# Exploring a minibinder for peroxisomal trans-2-enoyl-CoA reductase

The target is peroxisomal trans-2-enoyl-CoA reductase from Hyphomicrobiales, possibly just one domain of it.

Target sequence: MVGMTHALALEAGPRGVTVNAVAPGWVETGASTDEERRAAEATPCGRAGTPDEIAAAVGFLASPKASYINGAVLVVDGGNILQERKA

Starting binder, the first reference: LNIKIKIYELDIKKIKISGDQSEITKKIVKVFKKIKPHPSIVLVPDKNGNVRQFVPSDKKAKLRLKYFENLLKLPEKKRIKKKKKKLKNILKEL

Here is the predicted structure of the unmutated complex.
Amino acid sequence: MVGMTHALALEAGPRGVTVNAVAPGWVETGASTDEERRAAEATPCGRAGTPDEIAAAVGFLASPKASYINGAVLVVDGGNILQERKA
Amino acid sequence: LNIKIKIYELDIKKIKISGDQSEITKKIVKVFKKIKPHPSIVLVPDKNGNVRQFVPSDKKAKLRLKYFENLLKLPEKKRIKKKKKKLKNILKEL
């Protein structure tokens, strides 16, 4: 994904098209299990994200105010990937 | 007092992803109806490692995305030659 985002961004940029990625973490949906809810509560933000929060990040990257953002990978996971985890 | 700064390399492959992708997609589509789009492509991975592509309703962005997706499927040496030819042809159409 990261390599694809970078390659597409370099190809599309001269054409006035930005290419970015949003990597969601734990997201609360109607299909969430108790195990997933507990994992989400262990994130630095103490909760799962919502579908609306993921969509907001995507919408910003697609908006004119993000027109100089190209080749970015935005992790939207409440900081979960930054923390130390036991196996 | 000495301050040591470490640069951490994030491994995106270790991101744990959950949630029903159709619920997330529905919200993204709703946002795309509300925004004034910039020509853009937003890639969103799912829990199975598939990468979804979200393109605002912009005909030029969709056409450019299709060109670049096909270019990336070729071997690297062929990709360079095909890129020059395909770009010339697309410029004539755009």
């Amino acid at each position: 994904m990261v390599g694809m985002t970078h390659a597409l961004a370099l190809e599309a940029g001269p054409r006035g098209v930005t290419v970015n990625a949003v990597a969601p973490g734990w997201v609360e949906t109607g299909a969430s299990t108790d195990e997933e809810r507990r994992a989400a509560e262990a994130t630095p933000c103490g909760r799962a994200g919502t579908p609306d929060e993921i969509a907001a990040a995507v919408g910003f990257l697609a908006s004119p105010k993000a027109s100089y953002i190209n080749g970015a990978v935005l992790v939207v996971d409440g900081g979960n990937i930054l923390q130390e985890r036991k196996a | 007092l000495n301050i040591k700064i470490k640069i951490y390399e994030l491994d995106i492959k270790k991101i744990k992803i959950s949630g029903d992708q159709s619920e997330i997609t529905k919200k993204i589509v709703k946002v795309f109806k509300k925004i004034k789009p910039h020509p853009s492509i937003v890639l969103v991975p799912d829990k199975n490692g598939n990468v979804r592509q979200f393109v605002p309703s912009d005909k030029k962005a969709k056409l450019r995305l299709k060109y670049f997706e096909n270019l990336l499927k070729l071997p690297e040496k062929k990709r360079i030659k095909k890129k020059k030819k395909k770009l010339k042809n697309i410029l004539k159409e755009l």

Every structure and binding effect described here is computed, not measured.

## D11L, I15F, K36G and L43N

Problem: How would the binder mutations D11L, I15F, K36G and L43N change predicted engagement with the target?

Solution: They weaken it, so the reference stays. In the reference, binder L43 lies against target M4, T5, V19 and A21, and its backbone hydrogen-bonds to target N20 and V22. Polar asparagine plausibly suits this greasy site poorly. However, the mutant has no reliable docked position, and no single mutation can be blamed.

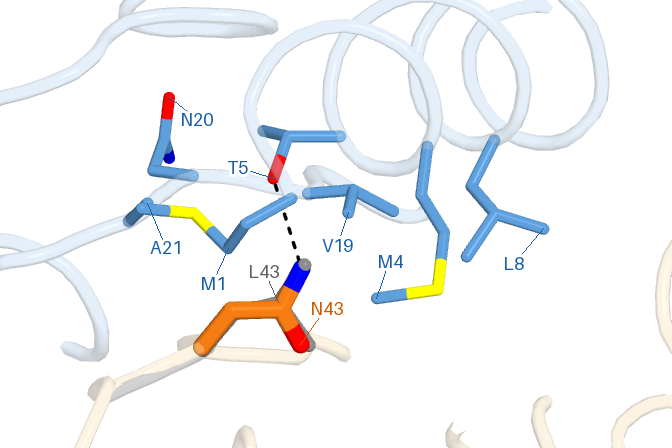
Close-up of L43N near target M4, T5, V19 and A21, with the old side chain gray, the new one orange and target residues blue. In every panel, a dashed line is a polar contact in that particular model; the description keeps to bonds found in a majority of the models.

## I15G and L71F

Problem: Is the target predicted to be bound less tightly after I15G and L71F?

Solution: No, about equally tightly, and the reference is kept. Glycine gives up the contacts of binder I15 with target V75 and I81, while F71 rests against target E11, which leucine only grazed. The changes may offset each other, or both may matter little.

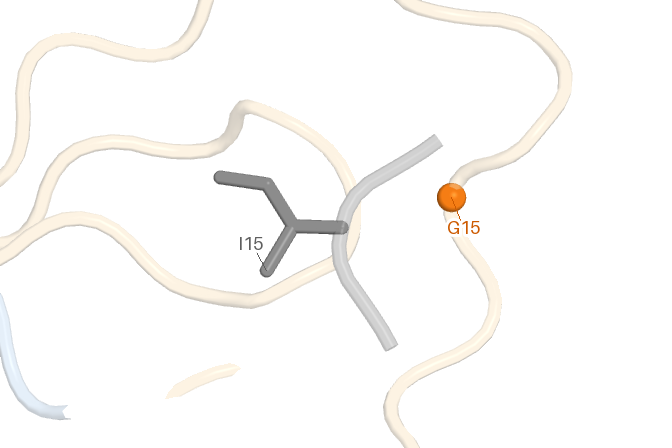
Close-up of I15G, with the old binder laid onto the new pose and no target residue near enough to draw.

## P39Y and L72F

Problem: What is the net predicted effect on binding when the reference acquires P39Y and L72F?

Solution: A net loss, so neither is kept. In the reference, binder P39 touches target V17 and makes a backbone hydrogen bond with target T18, while binder L72 meets target L8. Aromatic rings may be too bulky for these loop sites, but the mutant's placement is too uncertain to tell.

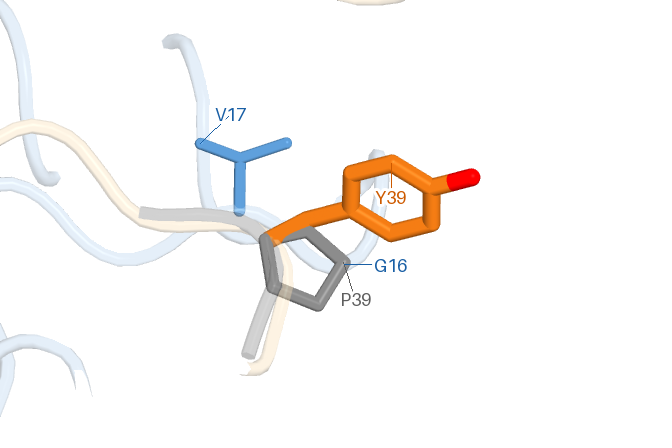
Close-up of P39Y beside target G16 and V17.

## Q21P

Problem: Does the Q21P mutant hold the target more tightly in the model?

Solution: Seemingly yes, and it becomes the reference. Neither residue makes lasting contact with the target, so contacts do not explain the gain. Proline restricts the backbone and may steady the start of the binder helix carrying E23, I24 and K27.

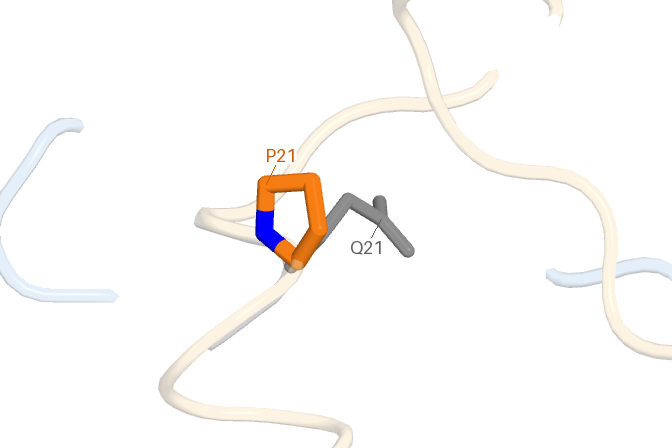
Close-up of Q21P, with no target residue near enough to draw.

## P56F

Problem: Is P56F predicted to make the binder stickier toward the target?

Solution: Yes, likely stickier, and the mutation is carried forward. Proline in this binder strand made no stable target contact, whereas phenylalanine reaches target V58 and A62, taking over from binder F32. The ring probably covers this nonpolar helix face well, and removing proline may also help the strand.

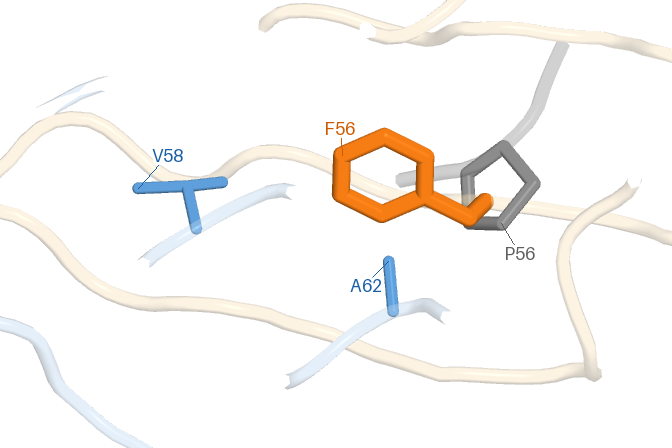
Close-up of P56F with target V58 and A62.

## H38R, P39K, V42I and R79Q

Problem: How would H38R, P39K, V42I and R79Q alter modelled engagement?

Solution: They strengthen it, giving a new reference. Binder R38 retains histidine's hydrogen bonds to target T18 and A62 and adds one to the backbone of target G16, although K39 loses proline's backbone bond to T18. The larger I42 reaches target L61 as well as V58, and binder Q79 hydrogen-bonds to the backbone of target M1. The credit belongs to the group.

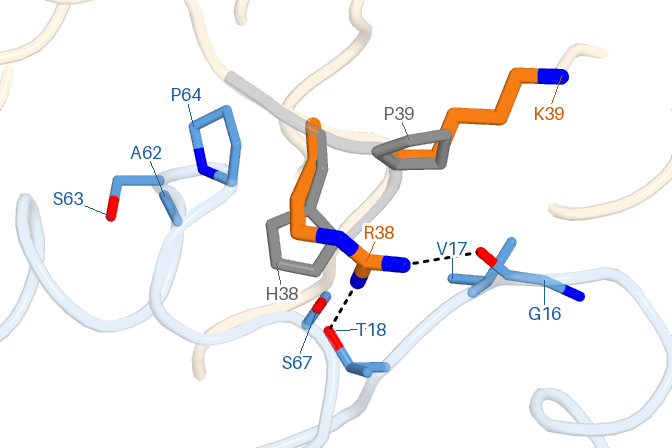
Close-up of H38R and P39K among target G16, V17, T18, A62, S63, P64 and S67.

## F32Y

Problem: Should we expect the target to be bound less tightly after F32Y?

Solution: No, the prediction is about the same, and the reference stands. Binder F32 has been out of regular contact with the target since F56 arrived, and tyrosine is too. Its added hydroxyl apparently has little to gain or disturb.

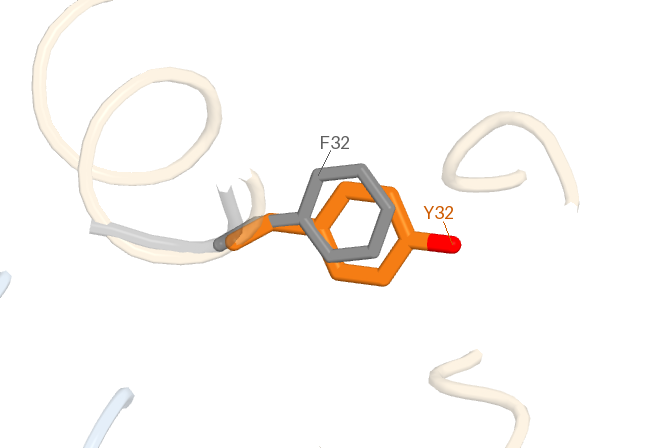
Close-up of F32Y, with no target residue within drawing range.

## I15K

Problem: What is the net computed effect on binding of I15K?

Solution: A large net loss, and the mutation is dropped. Binder I15 no longer lies on target V75 and I81 once it becomes lysine, the binder shifts position, and its L10 and I12 lose their hydrophobic contacts too. Glycine was tolerated here alongside L71F, so losing isoleucine is probably not the whole explanation. A long, positive side chain may itself unsettle this loop.

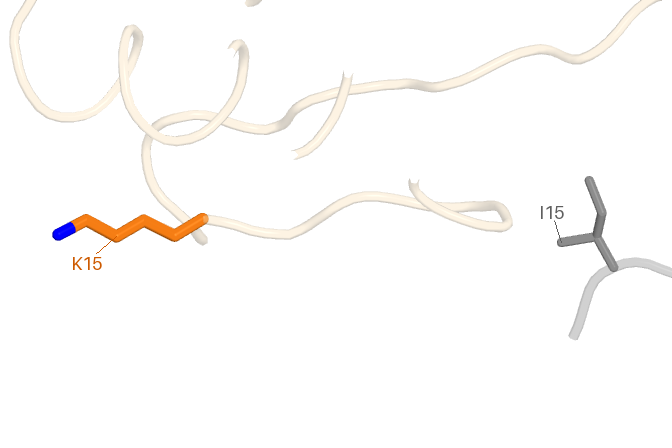
Close-up of I15K, with the old binder laid onto the new pose and no target residue near enough to draw.

## V31E and P37G

Problem: Does the mutant with V31E and P37G grip the target more tightly in the prediction?

Solution: Seemingly not; its grip loosens, and the reference remains. Binder E31 still meets target A55, but brings a charge to a nonpolar contact. G37 loses proline's faint touch on target A62 and may make the loop floppier, and neighboring R38 changes its hydrogen-bond partners. Either mutation could be responsible.

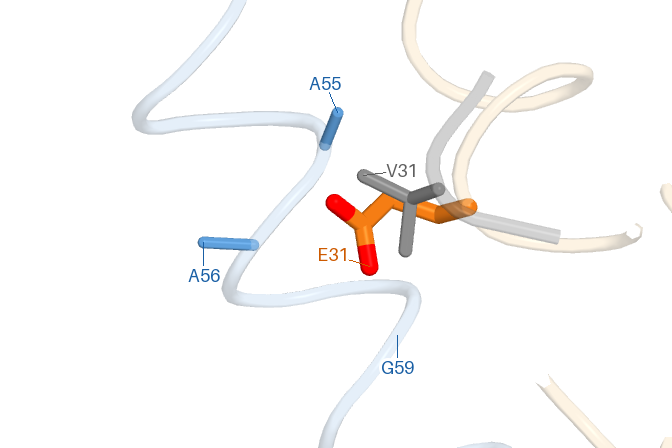
Close-up of V31E facing target A55, A56 and G59.

## K39L

Problem: Is K39L expected to make the binder stickier?

Solution: No, likely much less sticky, so lysine stays. Leucine settles against target V17, where lysine only brushed target G16, V17 and T18. Elsewhere, binder L10 and I12 lose target contacts and Q79 loses its bond to target M1. The contacts do not clearly explain so large a drop, but they show that an added hydrophobic contact need not help.

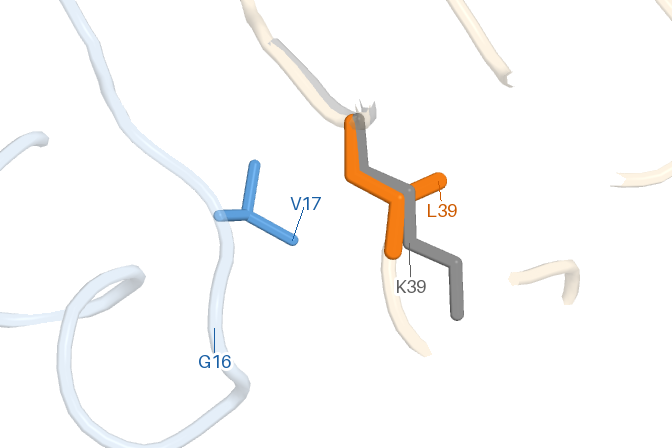
Close-up of K39L next to target G16 and V17.

## D20T

Problem: How would D20T change the binder's computed engagement?

Solution: It leaves engagement about unchanged and is not adopted. Binder D20 touches target T29 and shares a backbone hydrogen bond with it, whereas threonine merely skims target T29 and A31. This loop contact seems dispensable.

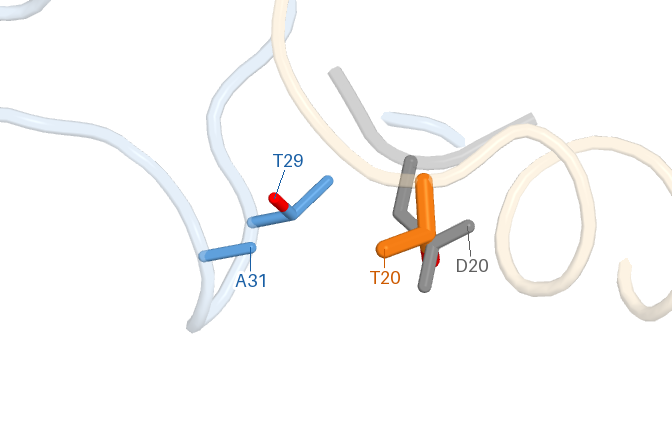
Close-up of D20T near target T29 and A31.

## K66F and K83L

Problem: Will the target be bound less tightly in the model after K66F and K83L?

Solution: No, more tightly, and this mutant becomes the reference. Binder position 83 lies on target M4 and L8 before and after, and leucine plausibly suits these nonpolar partners better than charged lysine. Binder L43 also gains contact with target M1 and M4. Position 66 makes no persistent target contact either way, but an indirect contribution cannot be excluded.

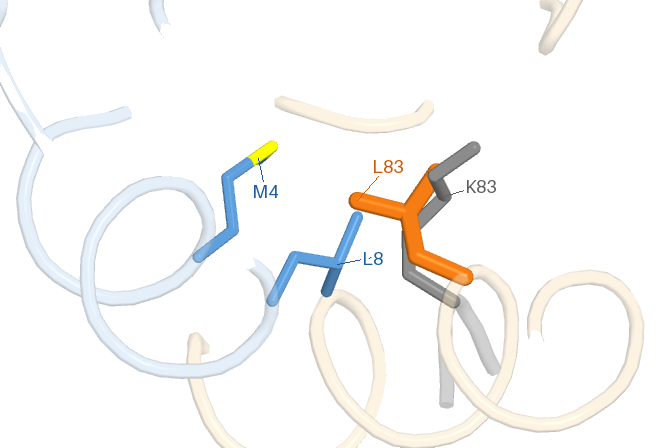
Close-up of K83L against target M4 and L8.

## Y8I and P45L

Problem: What net effect on binding is predicted for Y8I and P45L?

Solution: A large net loss, so the reference is retained. Binder position 8 has no regular target contact with either residue. L45 gains a backbone hydrogen bond to target V22 and trades target P24 for A21, while binder L43, V51 and F56 each lose contact with part of the target. Leucine may disturb the strand's seating, though Y8I could also harm the fold.

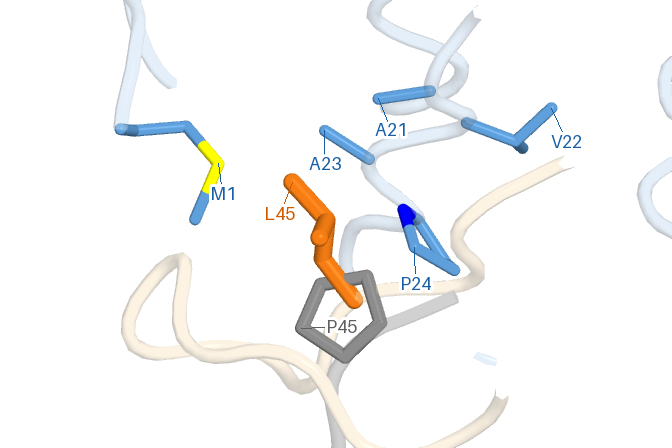
Close-up of P45L with target M1, A21, V22, A23 and P24.

## I42L, E76D, L83I and L94K

Problem: Does the mutant with I42L, E76D, L83I and L94K hold on more tightly, as modelled?

Solution: Seemingly not; its grip loosens greatly, and it is set aside. Binder L42 adds target N20 and A62 to its contacts, but I83 loses target M4, K94 leaves target V17, and D76 no longer grazes target G3. Binder K88 also comes near the like-charged target R15. Poorer seating of the binder's last helix is a plausible cause.

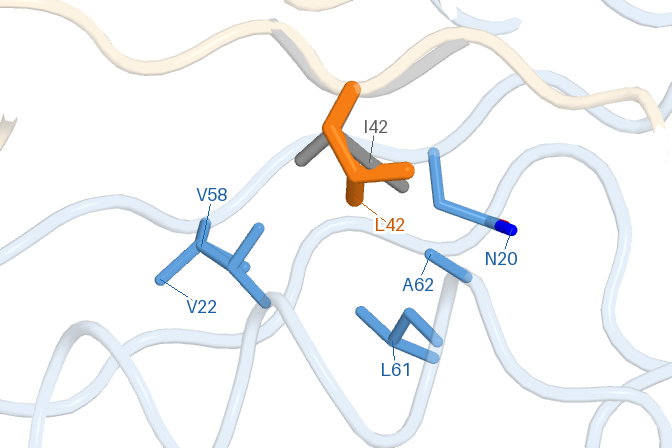
Close-up of I42L among target N20, V22, V58, L61 and A62.

## K39E, P45Y, E76F and L87I

Problem: Are K39E, P45Y, E76F and L87I predicted to make the binder stickier?

Solution: No, likely far less sticky, and none is kept. Binder Y45 hydrogen-bonds to target M1, T5 and V22, and F76 covers target M1 and M4. Meanwhile, binder L43 and V51 lose their hold on that patch, I87 loses target E11, and E39 remains peripheral. The new rings may displace better contacts. This echoes the P45L mutant, though neither isolates position 45.

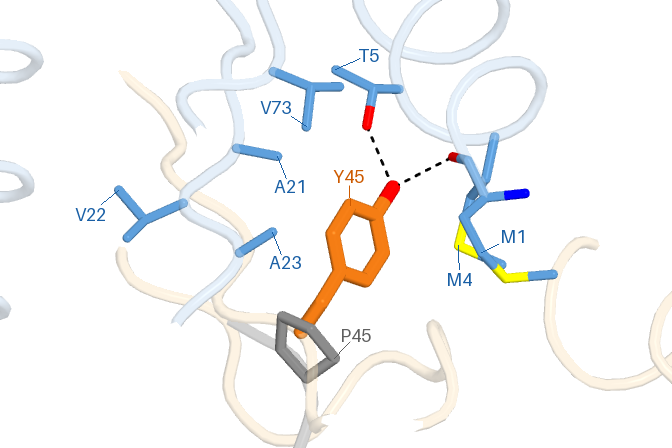
Close-up of P45Y with target M1, M4, T5, A21, V22, A23 and V73.

## I15D, R38H, K39P and L83M

Problem: How would I15D, R38H, K39P and L83M affect predicted engagement?

Solution: They leave it roughly unchanged, and the reference stays. Binder H38 keeps the bonds to target T18 and A62, P39 restores its backbone bond to T18, and M83 covers target M4 and L8 as leucine did. The original H38 and P39 therefore seem a workable alternative. Binder I15 is already out of contact in this reference, which may explain why aspartate is tolerated.

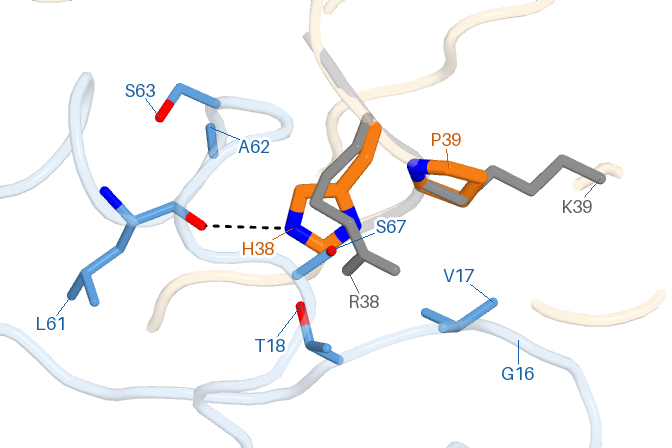
Close-up of R38H and K39P among target G16, V17, T18, L61, A62, S63 and S67.

## P37V

Problem: Is the target expected to be bound less tightly after P37V?

Solution: No, about as tightly, and proline is retained. Binder P37 just reaches target A62, and valine lightly touches target A62 and P64. Neighboring binder K36 gains contact with target P64, apparently to little effect at this edge of the interface.

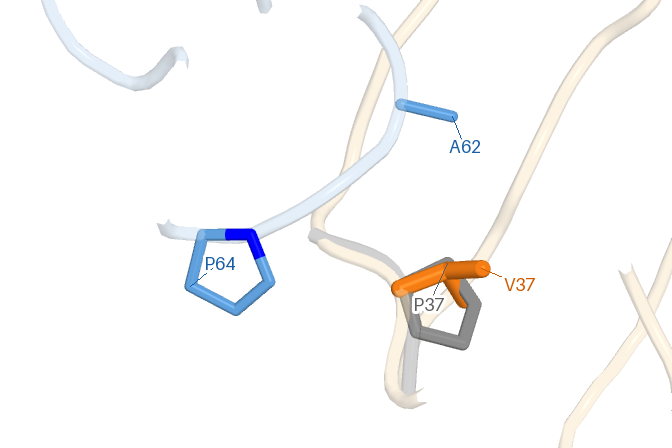
Close-up of P37V beside target A62 and P64.

## I17W

Problem: What is the net modelled effect on binding of I17W?

Solution: Essentially none, so the reference is unchanged. Binder I17 touched target P24 in the starting design, but now neither isoleucine nor tryptophan stays in contact. A larger hydrophobic side chain presumably adds little without a surface to cover.

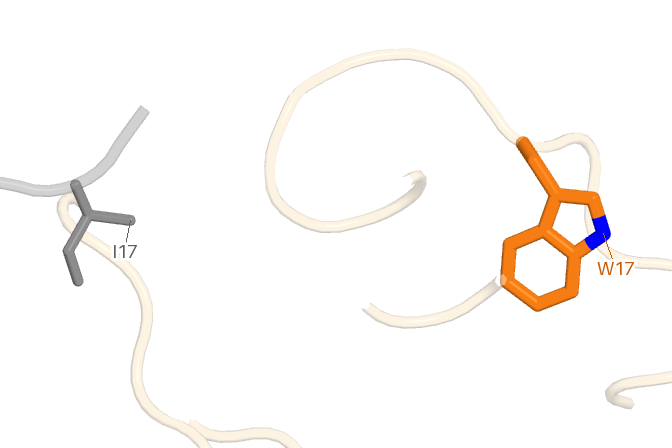
Close-up of I17W, with the old binder laid onto the new pose and no target residue near enough to draw.

## The resulting design

The best design carries Q21P, H38R, P39K, V42I, P56F, K66F, R79Q and K83L. It is predicted to bind far better than the start, with a confidently modelled interface.

Final sequence: LNIKIKIYELDIKKIKISGDPSEITKKIVKVFKKIKPRKSIILVPDKNGNVRQFVFSDKKAKLRLFYFENLLKLPEKKQIKKLKKKLKNILKEL

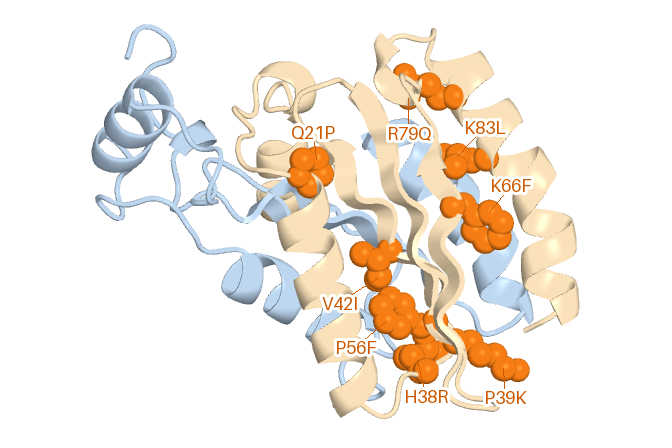
The whole final complex, with the target pale blue, the binder pale orange and side chains that differ from the start as orange spheres.

## What this target wants

The predictions favor a hydrophobic binder strand at positions 41 to 45 whose backbone pairs with target T18, N20 and V22. Its I42 covers target V58 and L61, L43 covers target M1, M4 and A21, and P45 meets target A23 and P24. Just before the strand, arginine or histidine at binder position 38 hydrogen-bonds to target T18 and A62, followed by lysine or proline at 39.

On one side, the models favor nonpolar binder I24, I28, V31 and F56 along the target helix from P51 to A62, with binder K27 forming a salt bridge to target D52. Proline at binder position 21 appears to help indirectly. On the other side, binder I80, L83 (or methionine), L87 and L91 line the target helix from G3 to R15, and binder K84 pairs with target E11.

The clearest predicted mutations to avoid are K39L and, while that loop touches the target, I15K. Evidence from combined mutations also cautions against bulky residues at binder position 45, polar ones at 31 and 43, and trading leucine for isoleucine at 83 or 87. Overall, the predictions favor keeping the central strand and its flanking helices seated over adding contacts that disturb them.